Scientist: The target is a DUF982 domain-containing protein from the Rhizobium/Agrobacterium group: MMVVPGDWMYGLEVWLPGQAHPVDVKSTNEASALLAERWPVTFGPAFEYALATCAAVTEGQLPAEEARQALVEAAIAVGIVCTQRVQGAPAAPRL

The starting binder is a nanobody: QVQLVESGGGLVQAGDSLRLSCAASGRTFDNDLSGWFRQALGKEREFVAVINWSGDITYYTDSVKGRFTISRDNAKNTVYLQMNSLKPEDTAVYYCARFPFYRDRRTGRLIIETYWGQGTQVTVSS

The predicted pose of the binder on its target:
């Protein structure tokens, strides 16, 4: 039950364009890297808000969950699916 | 109750085409991301395609790009996957998924829901 500073309570699976498998994002640092390095756009209010929110979280100005929410909003804005990786993934039963 | 029902699966030969449909009932949708995923026997579920509400944003996994086309008819509350030039490696159960989103008027936060269909089998033989 230990949450490292900057880690989110629940991670996200981010389904990037072209990829069959998601990227697991568990922290603000990972979200910031994903937005900076692998996002399909580098503009738009949701993208800019997500970058700013990640920076504010890293500086201790906002809770880490705000960066998680901002990443989800940036994803929706560009058609990227996010799913929550918690016990019993959102996928159909495996067996 | 919200239901997503896939149809159009079946057994075909390599090179054939199939068109999958995913009809939604139990609510009207007026904004979402909609997509198709697939799961082959013994493997993890894989992303196949996604389309936004207006249809102007679509993404595909690289292995289907150029062969598969996702589309939607919002008046019929239905999402489609046209699968051309089918290969044996496309054999899987295909699931549609819908991810409606809206802002909570009280908090301003974006709420995202998730609905999955039951799946339809696609089998491609040589």
């Amino acid at each position: 039950m230990m949450v490292v500073p900057g880690d989110w309570m629940y991670g996200l699976e981010v389904w990037l364009p072209g990829q069959a498998h998601p990227v697991d994002v568990k922290s603000t640092n990972e979200a910031s890297a994903l937005l900076a390095e692998r996002w399909p756009v580098t503009f738009g209010p949701a993208f800019e808000y997500a970058l700013a929110t990640c920076a504010a979280v890293t500086e201790g100005q906002l809770p880490a969950e705000e960066a998680r929410q901002a990443l989800v909003e940036a994803a929706i804005a560009v058609g990227i699916v996010c799913t929550q990786r918690v016990q019993g993934a959102p996928a159909a039963p495996r067996l | 109750q919200v239901q997503l029902v896939e149809s159009g699966g079946g057994l075909v030969q390599a090179g054939d085409s199939l068109r999958l449909s995913c009809a939604a009932s139990g609510r009207t949708f007026d904004n979402d991301l909609s997509g198709w995923f697939r799961q082959a026997l013994g493997k993890e579920r894989e992303f196949v395609a996604v389309i936004n509400w207006s249809g102007d944003i679509t993404y595909y996994t690289d292995s289907v790009k150029g062969r598969f086309t996702i589309s939607r008819d919002n008046a019929k509350n239905t999402v489609y996957l046209q699968m051309n030039s089918l290969k044996p490696e496309d054999t899987a159960v295909y699931y549609c998924a819908r991810f409606p989103f809206y802002r909570d008027r009280r908090t301003g936060r974006l709420i995202i829901e998730t609905y999955w269909g039951q799946g339809t089998q696609v089998t491609v033989s040589s």

How does it sit?

Colleague: The structures and binding effects here all come from computation, so none is an experimental finding. Numbering runs sequentially along each chain, with no antibody scheme. The binder's framework lies against target W15 and the loop from G18 to H21. CDR1 and CDR2 cover target residues between I76 and V81, while CDR3 meets the target helix carrying Q69, V72, E73 and I76 and reaches T83 on a strand.

Scientist: The first candidate is I57L+I112M. Binder I57 in CDR2 touches target V78, and I112 in CDR3 touches target V72 and I76. Is this variant a stronger binder?

Colleague: No, it's predicted to bind about as well, so the starting design remains the current lead. L57 still meets V78, while M112 rests on target I76 and C82. Similar hydrophobic side chains probably do similar work.

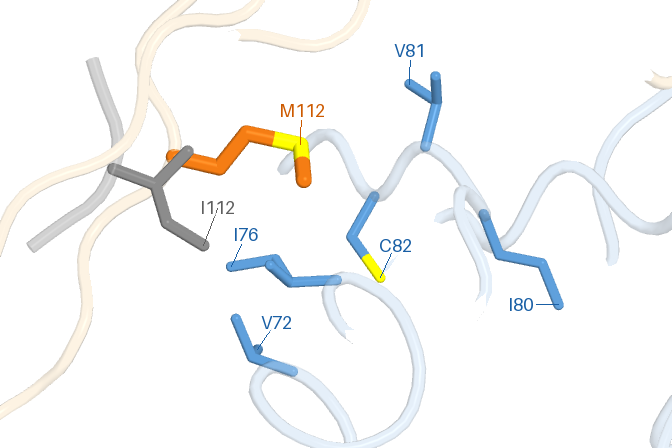
I112M near target V72, I76 and C82, with the old side chain gray, the new one orange and target residues blue. Here and below, any dashes link polar atoms that lie close in one sampled model; the text follows the consensus of the predictions, so the two can differ.

Scientist: In CDR3, F101 leans on target I76, and R103 forms a salt bridge with target E73. Does binding survive F101S+R103P intact?

Colleague: Yes, intact in the prediction, though with no gain to carry forward. S101 only grazes I76, and P103 makes no lasting contact. Apparently neither the ring nor the salt bridge is essential.

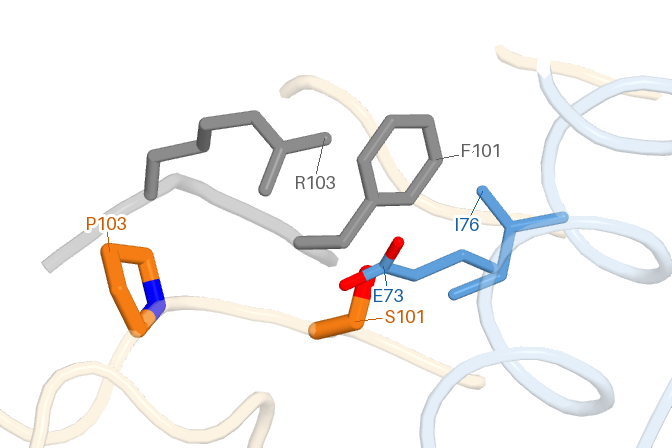
F101S+R103P beside target E73 and I76.

Scientist: Back at binder I57, against target V78, does I57F do anything to binding at all?

Colleague: Yes, it greatly weakens predicted binding, and no reliable pose emerges. The ring may be too bulky for the end of the target helix.

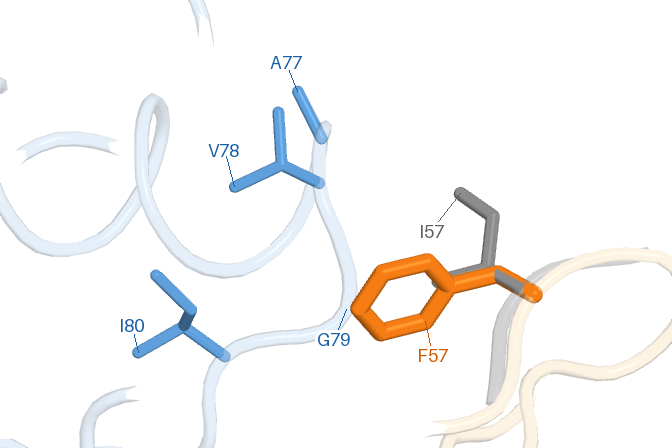
I57F laid onto the starting pose, near target A77, V78 and G79.

Scientist: Binder F101 touches target I76, while R109, also in CDR3, just brushes target Q69. Is F101M+R109Y a stronger binder?

Colleague: No, it's predicted to be much weaker. Its placement is uncertain, so contacts can't explain the loss, and neither swap can be singled out.

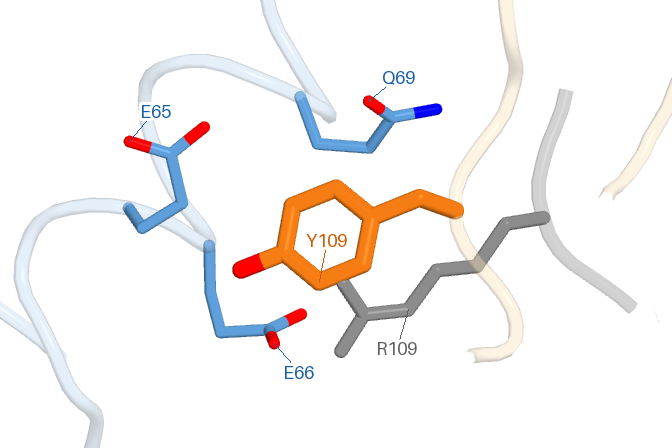
R109Y laid onto the starting pose, near target E65, E66 and Q69.

Scientist: Y59 in CDR2 lies against target P17, V78 and G79 and hydrogen-bonds to V78's backbone. Binder R103 pairs with target E73. Does binding survive Y59F+R103Y intact?

Colleague: No, modelled binding weakens sharply, with no dependable pose. Phenylalanine lacks the hydrogen-bonding hydroxyl, and tyrosine lacks arginine's charge. The hydroxyl may matter more, since an earlier candidate managed without R103, but neither swap is isolated.

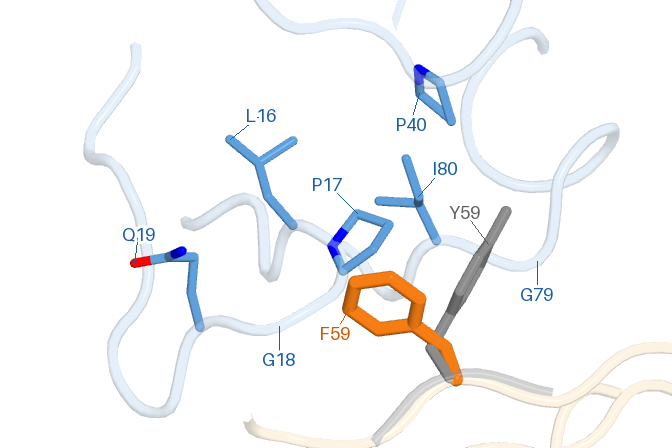
Y59F laid onto the starting pose, near target P17, G18 and G79.

Scientist: L33 in CDR1 nestles against target I76, G79 and V81. Does a swap as small as L33I do anything at all?

Colleague: Yes, it severely weakens predicted binding. I33 touches the same residues, so the contacts don't explain it. Perhaps branching nearer the backbone fits poorly here.

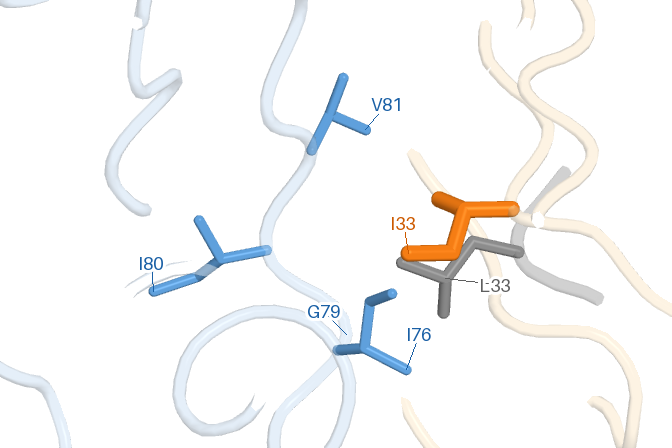
L33I beside target I76, G79 and V81.

Scientist: L33I+I57S repeats that swap and puts serine where the binder touches target V78. Is it a stronger binder than the current lead?

Colleague: No, it's computed to be far weaker and can't be placed with confidence. L33I alone could account for that, so serine's effect is unknown.

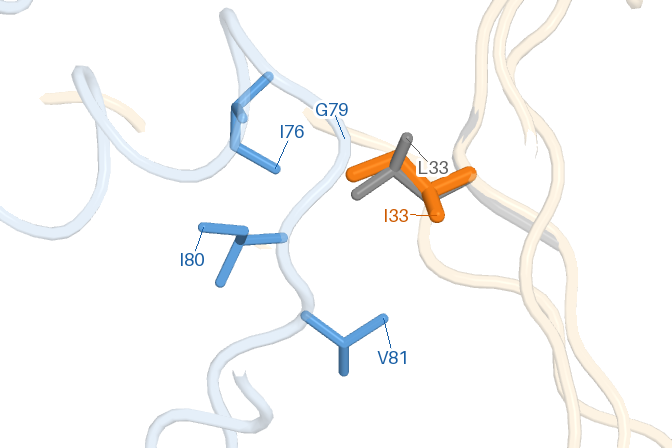
L33I laid onto the starting pose, near target I76, G79 and V81.

Scientist: F101N replaces the binder's ring on target I76 with a small amide. Does binding survive intact?

Colleague: Yes, and it's predicted to improve, making this the current lead. N101 still touches I76, while binder L33 and I112 let go of it. Binder L110 gains target V72, and I112 gains target C82. The smaller side chain may let CDR3 settle differently while still reaching the helix.

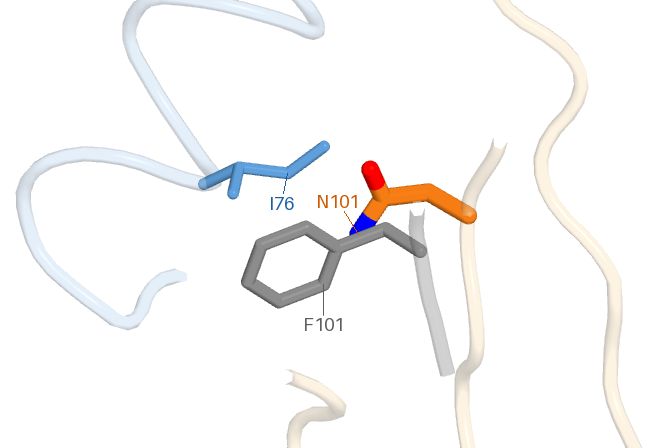
F101N beside target I76.

Scientist: With N101 in place, take I57L+Y59N. Both old residues touch target V78, and Y59 also bonds to its backbone and covers target P17 and G79. Does the pair do anything to binding?

Colleague: Yes, it strengthens predicted binding, and both swaps join the current lead. L57 keeps V78. N59 keeps P17 and hydrogen-bonds to the backbones of both V78 and G79, and binder T61 gains a bond to target G18's backbone. A short amide plausibly suits this exposed backbone, though the credit belongs to the pair.

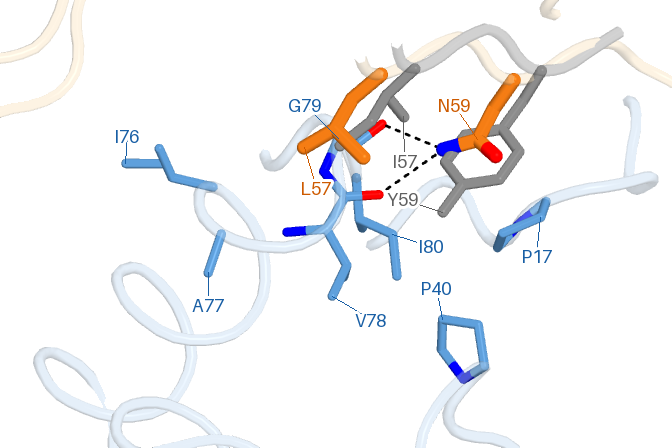
I57L+Y59N near target P17, V78 and G79.

Scientist: Binder I112 now rests on target V72. Is the I112M variant a stronger binder in this setting?

Colleague: No, it's expected to bind about as well, so I112 stays. Methionine meets the same valine, probably an even hydrophobic trade.

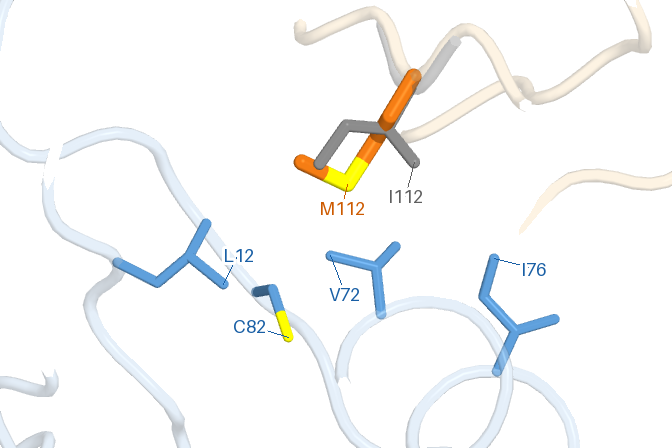
I112M near target L12, V72, I76 and C82.

Scientist: In the current lead, R109 forms a salt bridge with target E65, lies along target Q69 and sits near the like charge of target R68. Does binding survive R109I intact?

Colleague: Yes, predicted binding holds level, and the swap isn't kept. I109 meets target M9, Y10 and E65. The loop's contacts rearrange, with binder R103 switching from target E73 to E66, and binder G108 taking over L110's backbone bond to Q69. Gains and losses may cancel.

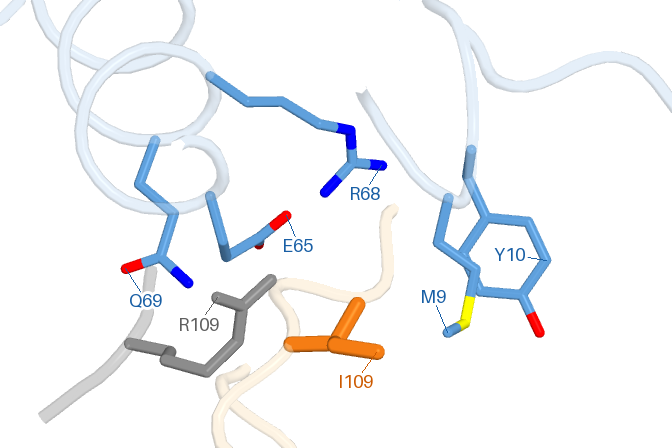
R109I near target M9, Y10 and E65, with the old binder laid onto the new pose.

Scientist: And does R109H, replacing that same arginine by target E65 and Q69, do anything at all?

Colleague: Not really, it's neutral in the prediction, so R109 stays. H109 keeps only Q69. The salt bridge may be worth little because repulsion from target R68 offsets it.

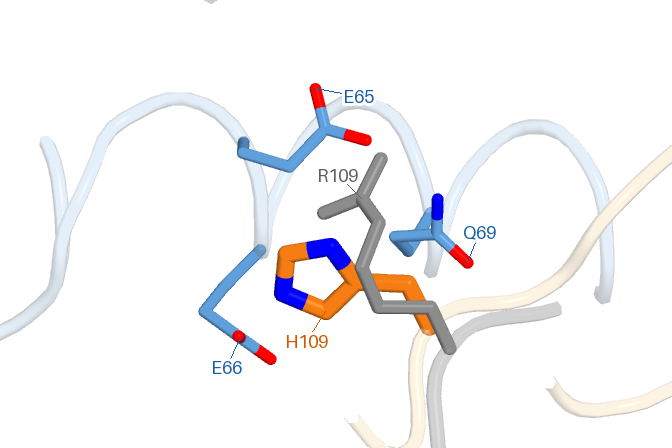
R109H beside target E65, E66 and Q69.

Scientist: F99 in CDR3 presses against target V81 and T83. Is the F99Y variant a stronger binder?

Colleague: No, it's predicted to be far weaker. Y99 trades those contacts for target I76 and a hydrogen bond to target C82's backbone, and binder L33 also loses V81. Accommodating the hydroxyl seems to cost more packing than the new bond repays.

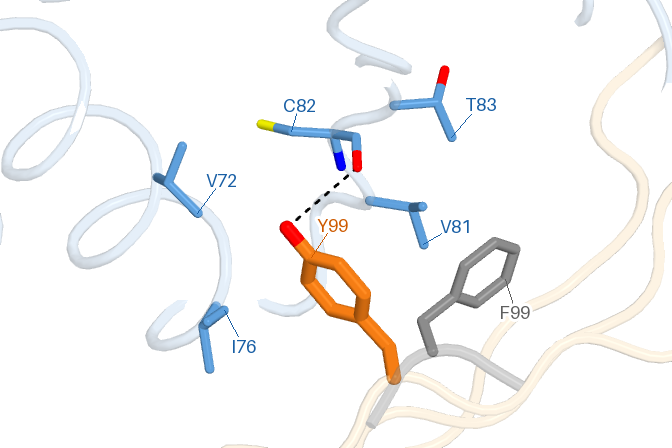
F99Y among target I76, V81, C82 and T83.

Scientist: Binder R109 pairs with target E65. Its neighbour L110 covers target V72 and E73 and bonds through its backbone to target Q69. Does binding survive R109N+L110D intact?

Colleague: No, computed binding weakens. N109 hardly reaches Q69. D110 touches Q69 but puts a negative charge near E73, which loses its salt bridge to binder R103. Repulsion and lost packing are likely causes, though the swaps aren't separated.

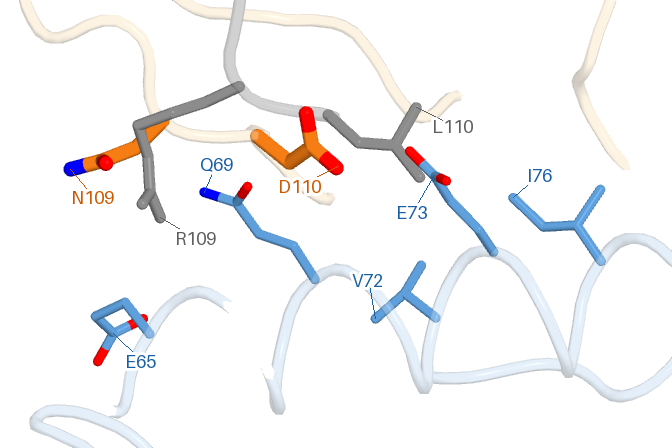
R109N+L110D near target E65, Q69, V72 and E73.

Scientist: Binder L33 now touches target G79 and V81. Does L33T do anything to binding?

Colleague: Yes, it's predicted to weaken it. T33 loses G79 and only skims V81. Threonine is shorter and, like isoleucine, branches near the backbone, suggesting that leucine's shape matters.

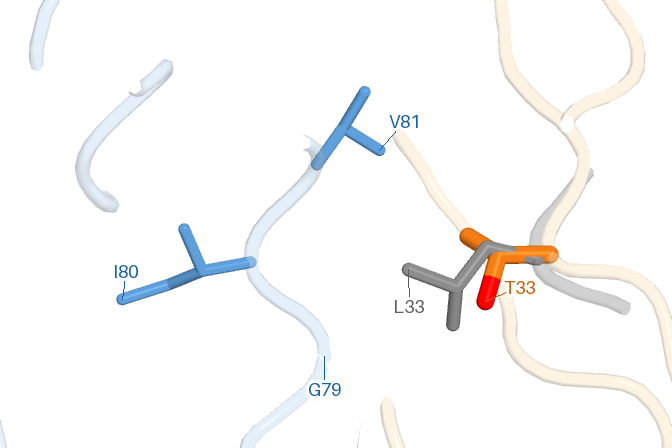
L33T beside target G79, I80 and V81.

Scientist: L110H puts histidine where the binder's leucine covers target V72 and E73. Is that a stronger binder?

Colleague: No, it's modelled as weaker. H110 keeps V72 and the backbone bond to target Q69, but trades E73 for target I76. Binder N101 loses I76, and binder R109 loses its salt bridge. A polar ring probably fits this helix face less well than leucine.

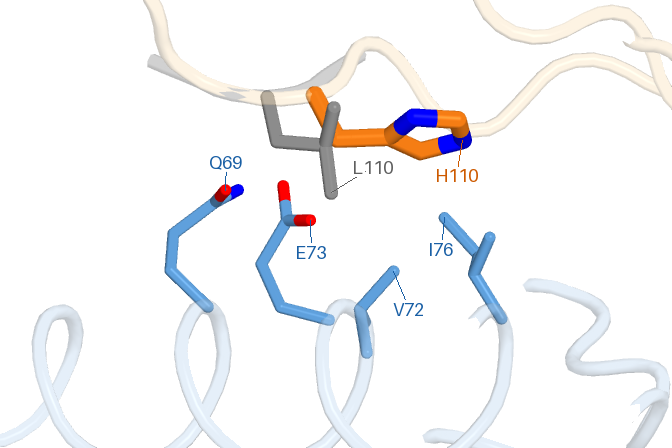
L110H near target Q69, V72, E73 and I76.

Scientist: I112S shrinks the binder side chain resting on target V72. Does binding survive intact?

Colleague: Yes, intact as predicted, and the current lead is unchanged. S112 scarcely reaches V72, which suggests that this contact contributes little.

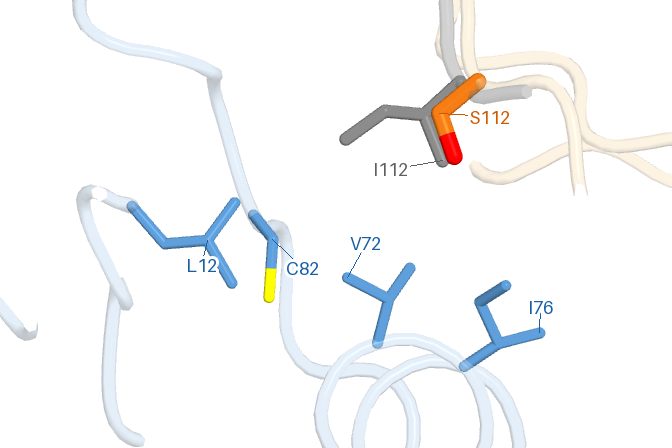
I112S near target L12, V72, I76 and C82.

Scientist: Which design comes out best overall?

Colleague: F101N+I57L+Y59N, which has a confidently modelled interface and is predicted to bind far better than the start: QVQLVESGGGLVQAGDSLRLSCAASGRTFDNDLSGWFRQALGKEREFVAVINWSGDLTNYTDSVKGRFTISRDNAKNTVYLQMNSLKPEDTAVYYCARFPNYRDRRTGRLIIETYWGQGTQVTVSS

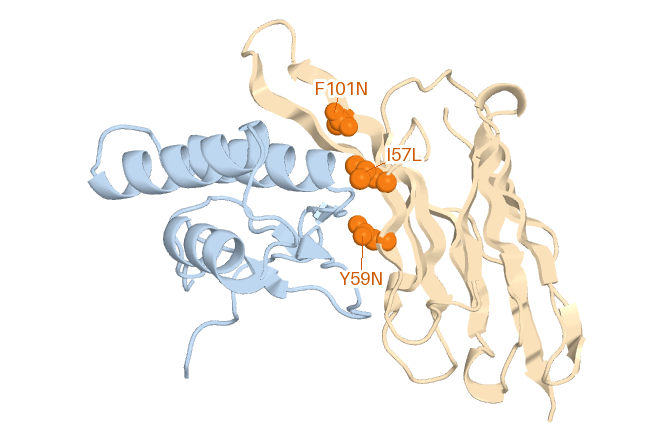
The final complex, with the target pale blue, the binder pale orange and side chains that differ from the start as orange spheres.

Scientist: So what does this target want from a binder?

Colleague: The predictions favor closely fitted hydrophobic side chains at three binder positions: leucine at 33 and phenylalanine at 99 around target V81, and leucine at 110 on target V72 and E73. They also favor small amides, with binder N101 against target I76 and N59 bonding to the target backbone at V78 and G79, alongside leucine or isoleucine at 57. Binder F37, E46, F47 and Y60 to D62 hold target W15 and the following loop, though no candidate varies them.

Binder 109 and 112 accept several substitutions, and the salt bridges look dispensable. The predictions argue against isoleucine or threonine at 33, a bulky ring at 57, an added hydroxyl at 99, and histidine or probably a negative charge at 110.